# An antibody Fv against thioredoxin

Target, thioredoxin: MIIRVLGTGCPKCKKTYENVKKAVEELGIDAEILKVEDIDKISEWIMLTPGVVFDNVVVFEGKVPTVEEIKRELKKYLEKKD

Starting Fv: VH: QVQLVQSGAEVKKPGSSVKVSCKASGGIVRNFNISWVRQAPGQGLEWMGWINPARGSTNYAQKFQGRVIITADESSNTAYMELNSLKSEDTAVYYCAKRWSPLDDDYEDYPPGALHIWGQGTMVTVSS VL: DIVLTQTPLSLPVSLGDQASISCRSSQSFLYSNSSSSLHWYLQKPGQSPKLLIYKVSNRFSGVPDRFSGSGSGTDFTLKISRVEAEDLGVYFCSQLSEYLQRTFGAGTKLELK

The predicted pose of the binder on its target:
């Protein structure tokens, strides 16, 4: 799966990326984590930074999600994919 | 071809509210990011905010925060901008505009971040 | 907030002249890549604005090749190699901030001498 972290690389965006990376690692999920830092491309997905997208589904917008919040949403997303 | 058609001109008194509509055709408003931009007579363009109708997410310009409400109604395929507590300084033409919104990852064929389709504008006059 | 400063505010020309319009952004994109969210619009009298150039230098569909955009960082330029009557109107630059706020420049009126 592809996970996009949407943000310009500000401190909130960096923390979001770290938390996503940790959540993926703790669940042992095979995922490619991409940073999206082009503001015009970010604005295609969200109205407020930072954001997190699972494949084509925006799961977080305008907050820094915790590792546990990301893990919960990952489990939920992967179950629906079945 | 996507088109945006706005409601007609309005004359309002100070302290009242206005709600301008922006009806989409040739596409589904749920799939659009809709901006509202105004232009006072003889003045430049002023961005007011935008909406992602699918998520119901909004982002408002700081100047209008607390006075503007941007919404979308999927059943009528229409976006709305409501401006409250009107003053004479709010006399302007109000435009809705949509950015290019491809859902695939081929970005070479579209203008990311740009407003490429505009409504015809709605004149709102605020006078006592 | 971003402030976009356009110069000149009025640009009188003769048909066939070259024209050059400047846009300076108060925003430094400290965290983003070098791609700039700088767009140009043309508004003719009594009409809605129309997209002309997106992301600094890309001509939108149907825009003649006499229009070119350039710039980087905070300084951007729109050039018209040979002004035609249909090019007259007000030109606006526009940019998204790192907080997804859009701003327009004050406009440059391209008009006949």

The site centred on the target's Ile39–Trp45 helix and the Ile46–Thr49 loop after it, flanked by the Thr8–Pro11 stretch and the strand residues Val58 and Glu61. Binder residues carry H: (heavy) or L: (light) and are numbered sequentially along each chain; unprefixed residues are the target's. Every structure and outcome here was computed, and none was measured. Each candidate was built on and compared with the reference, the best design up to that point.

## The light-chain loops and CDR-H3

L:Leu100Pro replaced a CDR-L3 leucine that lay against Ile39, Ser43 and Ile46 through Thr49. The candidate ranked far lower. Its placement on the target was uncertain, but proline probably lacked the reach to fill this largely nonpolar patch.

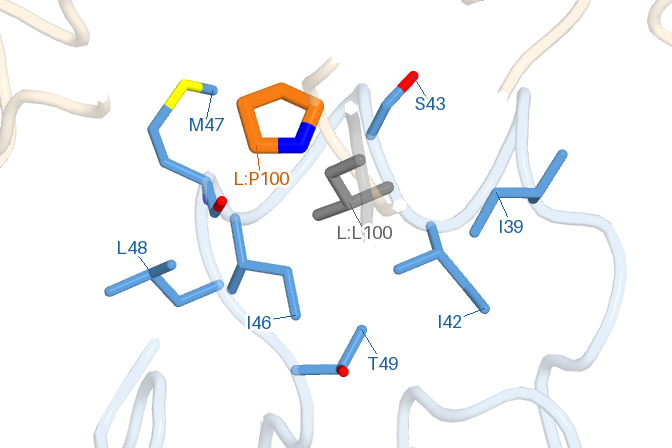
L:Leu100Pro, overlaid on the reference pose near Ile39, Ile46 and Met47, with the old side chain gray, the new one orange and target residues blue. Dashes in these pictures mark polar contacts in a single prediction; the description keeps to bonds found in a majority of the models.

L:Leu100Gln put an amide in place of the same leucine. It scored below the reference, again without a reliable pose. Glutamine has the length, but its polar tip may have suited these surroundings poorly.

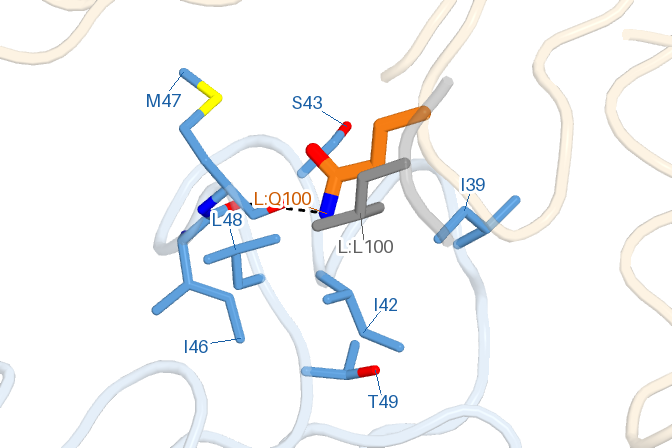
L:Leu100Gln beside Ile39, Ile46, Met47 and Leu48.

In CDR-L1, L:Tyr31Leu removed a ring that rested on Thr8, Gly9 and Cys10. This candidate was expected to be a weaker binder. No dependable pose emerged, though a flat ring plausibly covers exposed backbone better than a branched chain does.

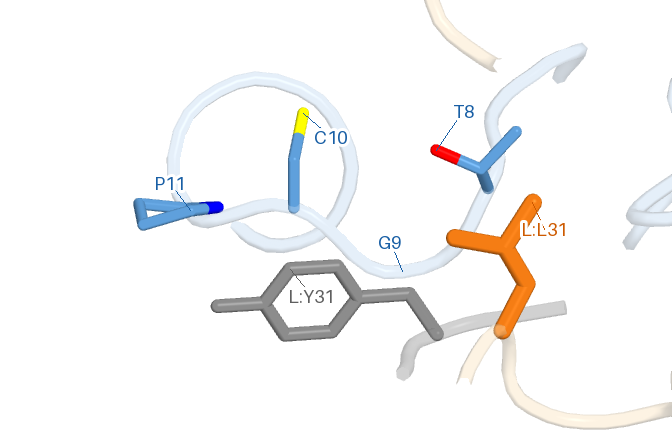
L:Tyr31Leu with Thr8, Gly9, Cys10 and Pro11.

H:Gly113Glu added a side chain where CDR-H3 only grazed Asp40. It ranked worse, and its contacts could not be trusted. Crowding or repulsion from Asp40 could have been responsible.

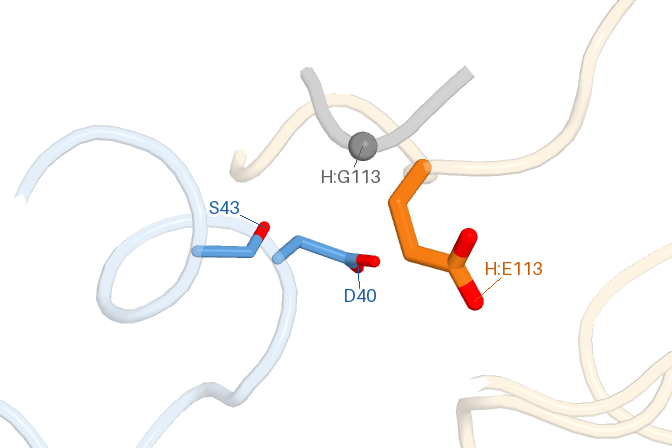
H:Gly113Glu near Asp40 and Ser43.

H:Tyr107Phe/L:Leu96Ala altered a tyrosine with no lasting target contact and a leucine that touched Ile39. The pair scored far below the reference and gave no clear pose. Lost packing on Ile39 was a plausible cause, although neither swap was tested alone.

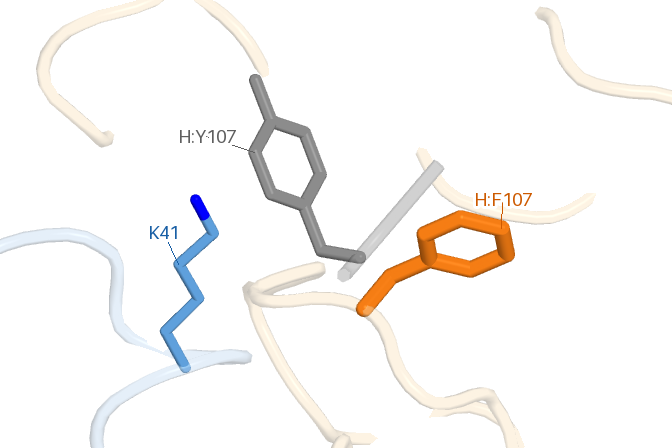
H:Tyr107Phe, overlaid on the reference pose, with Lys41.

## The helix from Ile39 to Trp45

H:Trp50Ser shrank a CDR-H2 residue that pressed on Ser43 and Met47. The candidate was expected to be a far stronger binder and became the reference. Serine still touched Met47, and H:Pro112 now packed against Asp40. The bulky indole may have kept the helix from settling against the antibody.

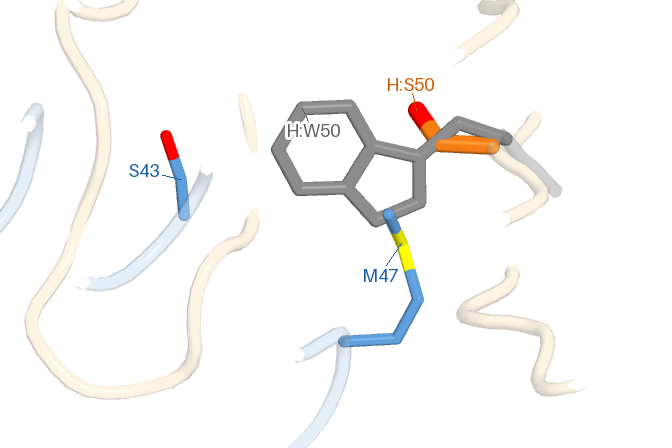
H:Trp50Ser beside Ser43 and Met47.

H:Pro112Tyr/L:Tyr31Asn changed that proline on Asp40 together with the tyrosine on Gly9 and Cys10. The result ranked far worse. H:Tyr112 lay against Lys41 and Glu44, while L:Asn31 merely brushed Thr8 and Glu37. Asp40 also lost its hydrogen bond with L:Ser37 and its salt bridge with L:Lys55. Disruption there and the missing light-chain ring could both have contributed.

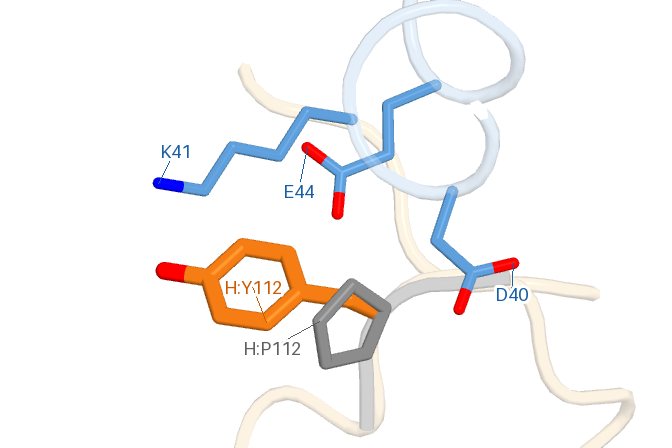
H:Pro112Tyr with Asp40, Lys41 and Glu44.

H:Asn33His/H:Arg99His came next. The CDR-H1 asparagine had hydrogen-bonded to the backbone of Ser43 and Glu44 and touched Met47; the arginine had packed against Ser43 and hydrogen-bonded to it. This candidate ranked higher and took over as the reference. H:His33 kept the Ser43 backbone bond and spread across Trp45, Ile46 and Met47, whereas H:His99 made no persistent contact. L:Glu98 gained a hydrogen bond to Thr8. A ring able both to bond and to pack probably suited the helix end, but the two swaps were not separated.

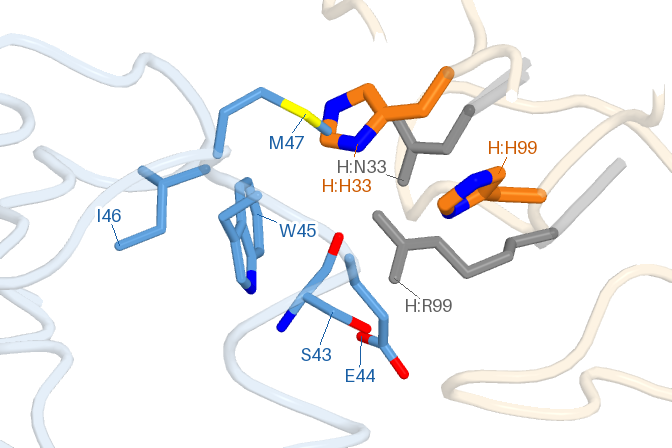
H:Asn33His/H:Arg99His near Ser43, Glu44, Trp45, Ile46 and Met47.

H:Pro102Lys replaced a CDR-H3 proline lying against Glu44 and Trp45. It scored below the reference. Lysine kept both contacts and added a salt bridge and a backbone hydrogen bond with Glu44, while L:Tyr31 gained packing on Ile39 and L:Lys55 on Asp40. However, H:His33 lost Trp45, H:Ser50 lost Met47 and L:Phe29 lost Ile39. Those losses perhaps outweighed an ion pair that had to compete with water.

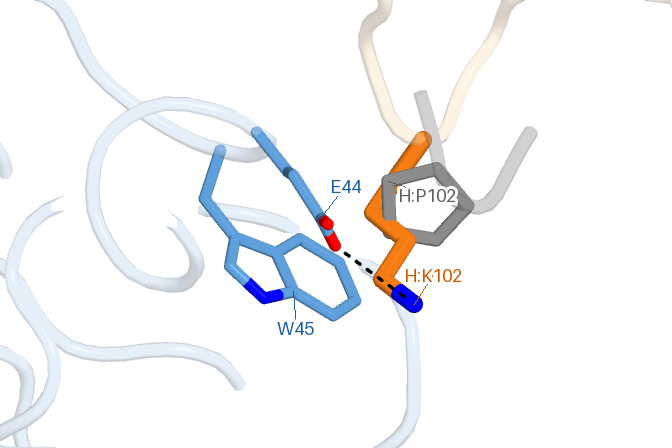
H:Pro102Lys beside Glu44 and Trp45.

## The acidic flanks

H:Arg55Val removed a CDR-H2 arginine that packed on Val58 and Glu61, hydrogen-bonded to the Val58 backbone and formed a salt bridge with Glu61. A far weaker binder was predicted. Valine scarcely reached either residue, and L:Phe29 lost Ile39, although H:Tyr110 gained a hydrogen bond to Glu44. The strand apparently called for arginine's length and charged, hydrogen-donating tip.

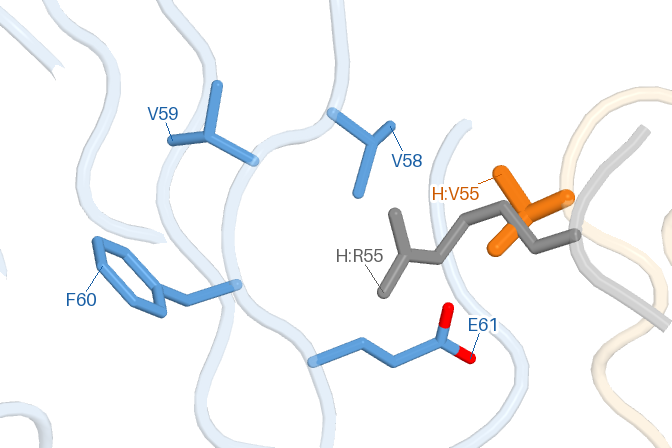
H:Arg55Val facing the stretch from Val58 to Glu61.

In CDR-L2, L:Lys55Arg exchanged the lysine that formed salt bridges with Asp38 and Asp40. The candidate ranked about level with the reference, which was retained. Arginine preserved both bridges and packed on Asp40, but also approached the positive Lys41, so gain and cost may have cancelled.

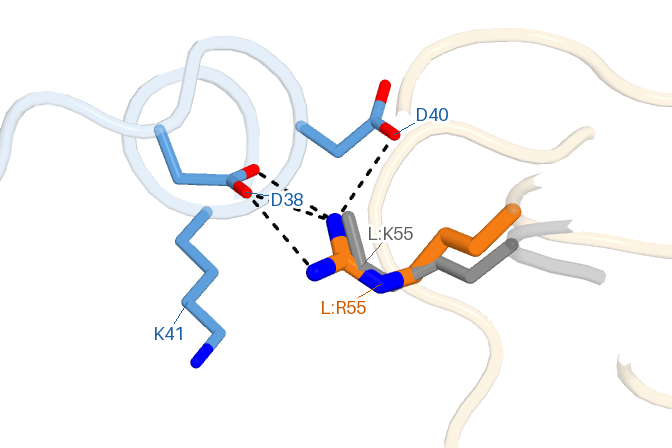
L:Lys55Arg with Asp38, Asp40 and Lys41.

## Met47 and the neighbouring helix face

H:Ser50Val/L:Ser36Thr enlarged two serines, the first against Met47 and the second at the fringe of Asp38 and Asp40. The pair ranked far lower. Valine still touched Met47 and threonine only skimmed Asp40, while packing on Glu44 passed from H:Trp100 to H:His33. These modest changes did not explain so large a drop. Limited room at H:50 would fit the tryptophan result, but the threonine could not be ruled out.

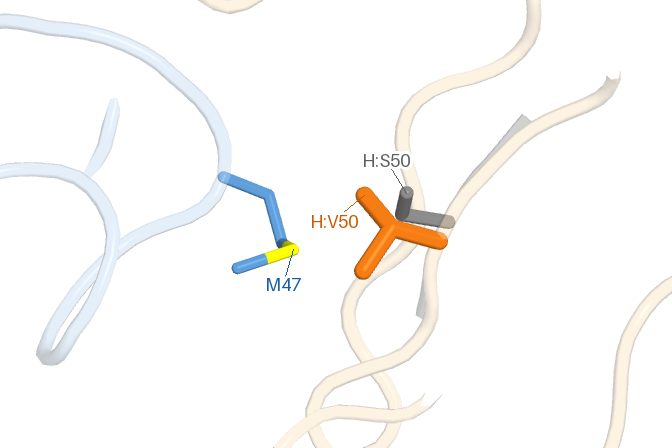
H:Ser50Val beside Met47.

H:Ser101Lys/L:Leu96Arg/L:Leu100Met changed a serine in faint contact with Glu44, a leucine on Ile39 and Asp40, and the leucine spanning Ile39, Ile42, Ser43 and Ile46 through Thr49. The candidate scored far below the reference. H:Lys101 found no stable partner. L:Arg96 stayed on Ile39 and gained a salt bridge with Asp40 and a hydrogen bond to Ser43, but L:Met100 no longer reached Ile46, Leu48 or Thr49. H:His33 lost its Ser43 bond and Trp45 contact, and H:Ser57 lost Met47. The new polar bonds seemingly could not offset this looser fit, though no single swap could be blamed.

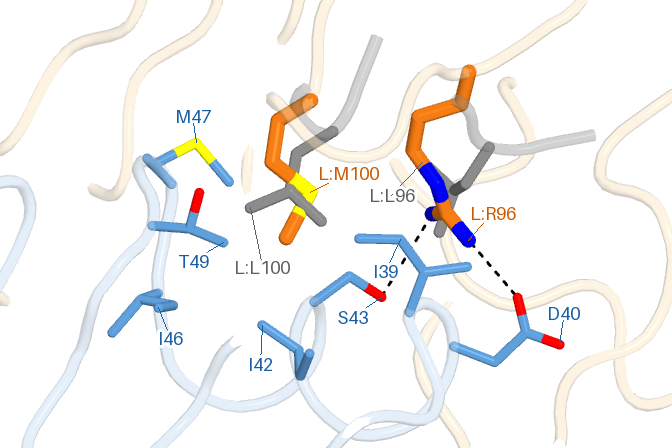
L:Leu100Met and L:Leu96Arg near Ile39, Asp40, Ser43, Ile46 and Met47.

H:His33Ser/H:Thr58Val replaced the histidine that bonded to Ser43 and covered Trp45 through Met47, along with a threonine just within reach of Met47 and Leu48. It was expected to be a weaker binder. H:Val58 remained as marginal as the threonine, H:Ser33 hardly touched Met47, and H:Ser50 lost that residue. Removing the ring was the likelier cause, though it was not isolated.

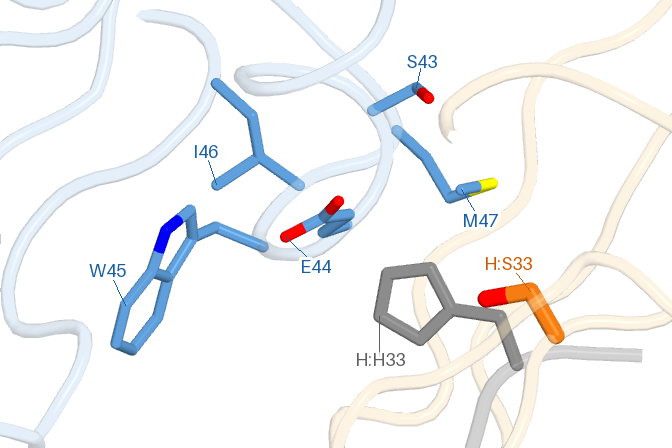
H:His33Ser with Ser43, Glu44, Trp45, Ile46 and Met47.

H:His99Ser/H:Pro102Tyr/H:Asp106Tyr changed the proline on Glu44 and Trp45, plus two CDR-H3 residues without consistent target contacts. This candidate ranked better and became the reference. H:Tyr102 packed on Trp45 and Val58 and made a backbone hydrogen bond with Glu44, while H:Ser99 and H:Tyr106 had no regular partners. Glu44 also gained packing from H:His33 and a hydrogen bond from H:Tyr110. Since lysine at H:102 had made the same backbone bond, the ring's reach to Val58 was a more plausible benefit, although the other swaps may have helped shape the loop.

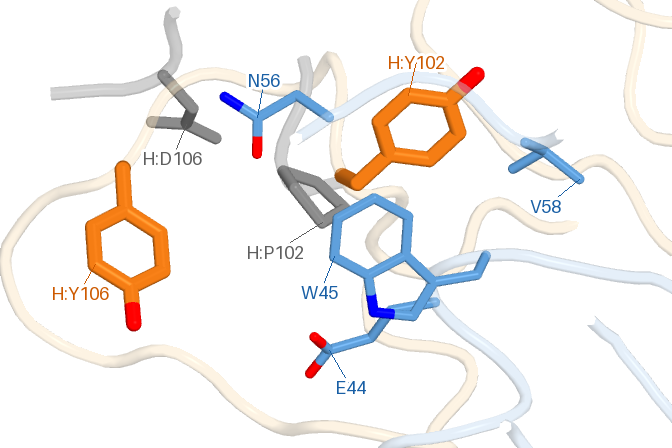
H:Pro102Tyr and H:Asp106Tyr near Glu44, Trp45, Asn56 and Val58.

## The interface as a whole

That candidate was the best overall. It ranked far higher than the starting Fv, with a confidently predicted interface. It carried H:Asn33His/H:Trp50Ser/H:Arg99Ser/H:Pro102Tyr/H:Asp106Tyr and an unchanged light chain.

Final Fv: VH: QVQLVQSGAEVKKPGSSVKVSCKASGGIVRNFHISWVRQAPGQGLEWMGSINPARGSTNYAQKFQGRVIITADESSNTAYMELNSLKSEDTAVYYCAKSWSYLDDYYEDYPPGALHIWGQGTMVTVSS VL: DIVLTQTPLSLPVSLGDQASISCRSSQSFLYSNSSSSLHWYLQKPGQSPKLLIYKVSNRFSGVPDRFSGSGSGTDFTLKISRVEAEDLGVYFCSQLSEYLQRTFGAGTKLELK

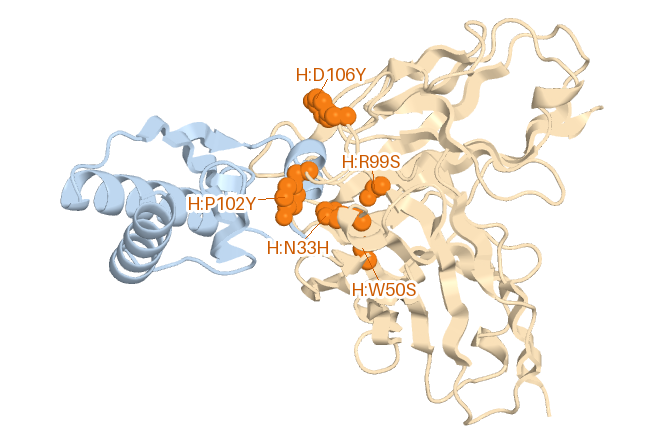
The final complex, with thioredoxin pale blue, the binder pale orange and side chains that differ from the start as orange spheres.

The predictions favored close packing at the centre of the site, with leucine at L:100 across Ile39 and the Ile46–Thr49 loop and a small serine at H:50 beside Met47. The best design also kept L:Leu96 on Ile39 and, like the start, surrounded Met47 with H:Asn52, H:Ser57 and H:Asn59. Rings were favored at L:31, over Gly9 and Cys10, and, on evidence from combined swaps, at H:33 and H:102 around Trp45.

On the flanks, the predictions favored positive charges facing acidic residues: arginine at H:55 for Glu61, and lysine or arginine at L:55 for Asp38 and Asp40. They disfavored tryptophan at H:50, proline or glutamine at L:100, glutamate in place of H:Gly113, and changes that disturbed the bonds to Asp40 or bought a new salt bridge at the expense of packing around Trp45 and Met47.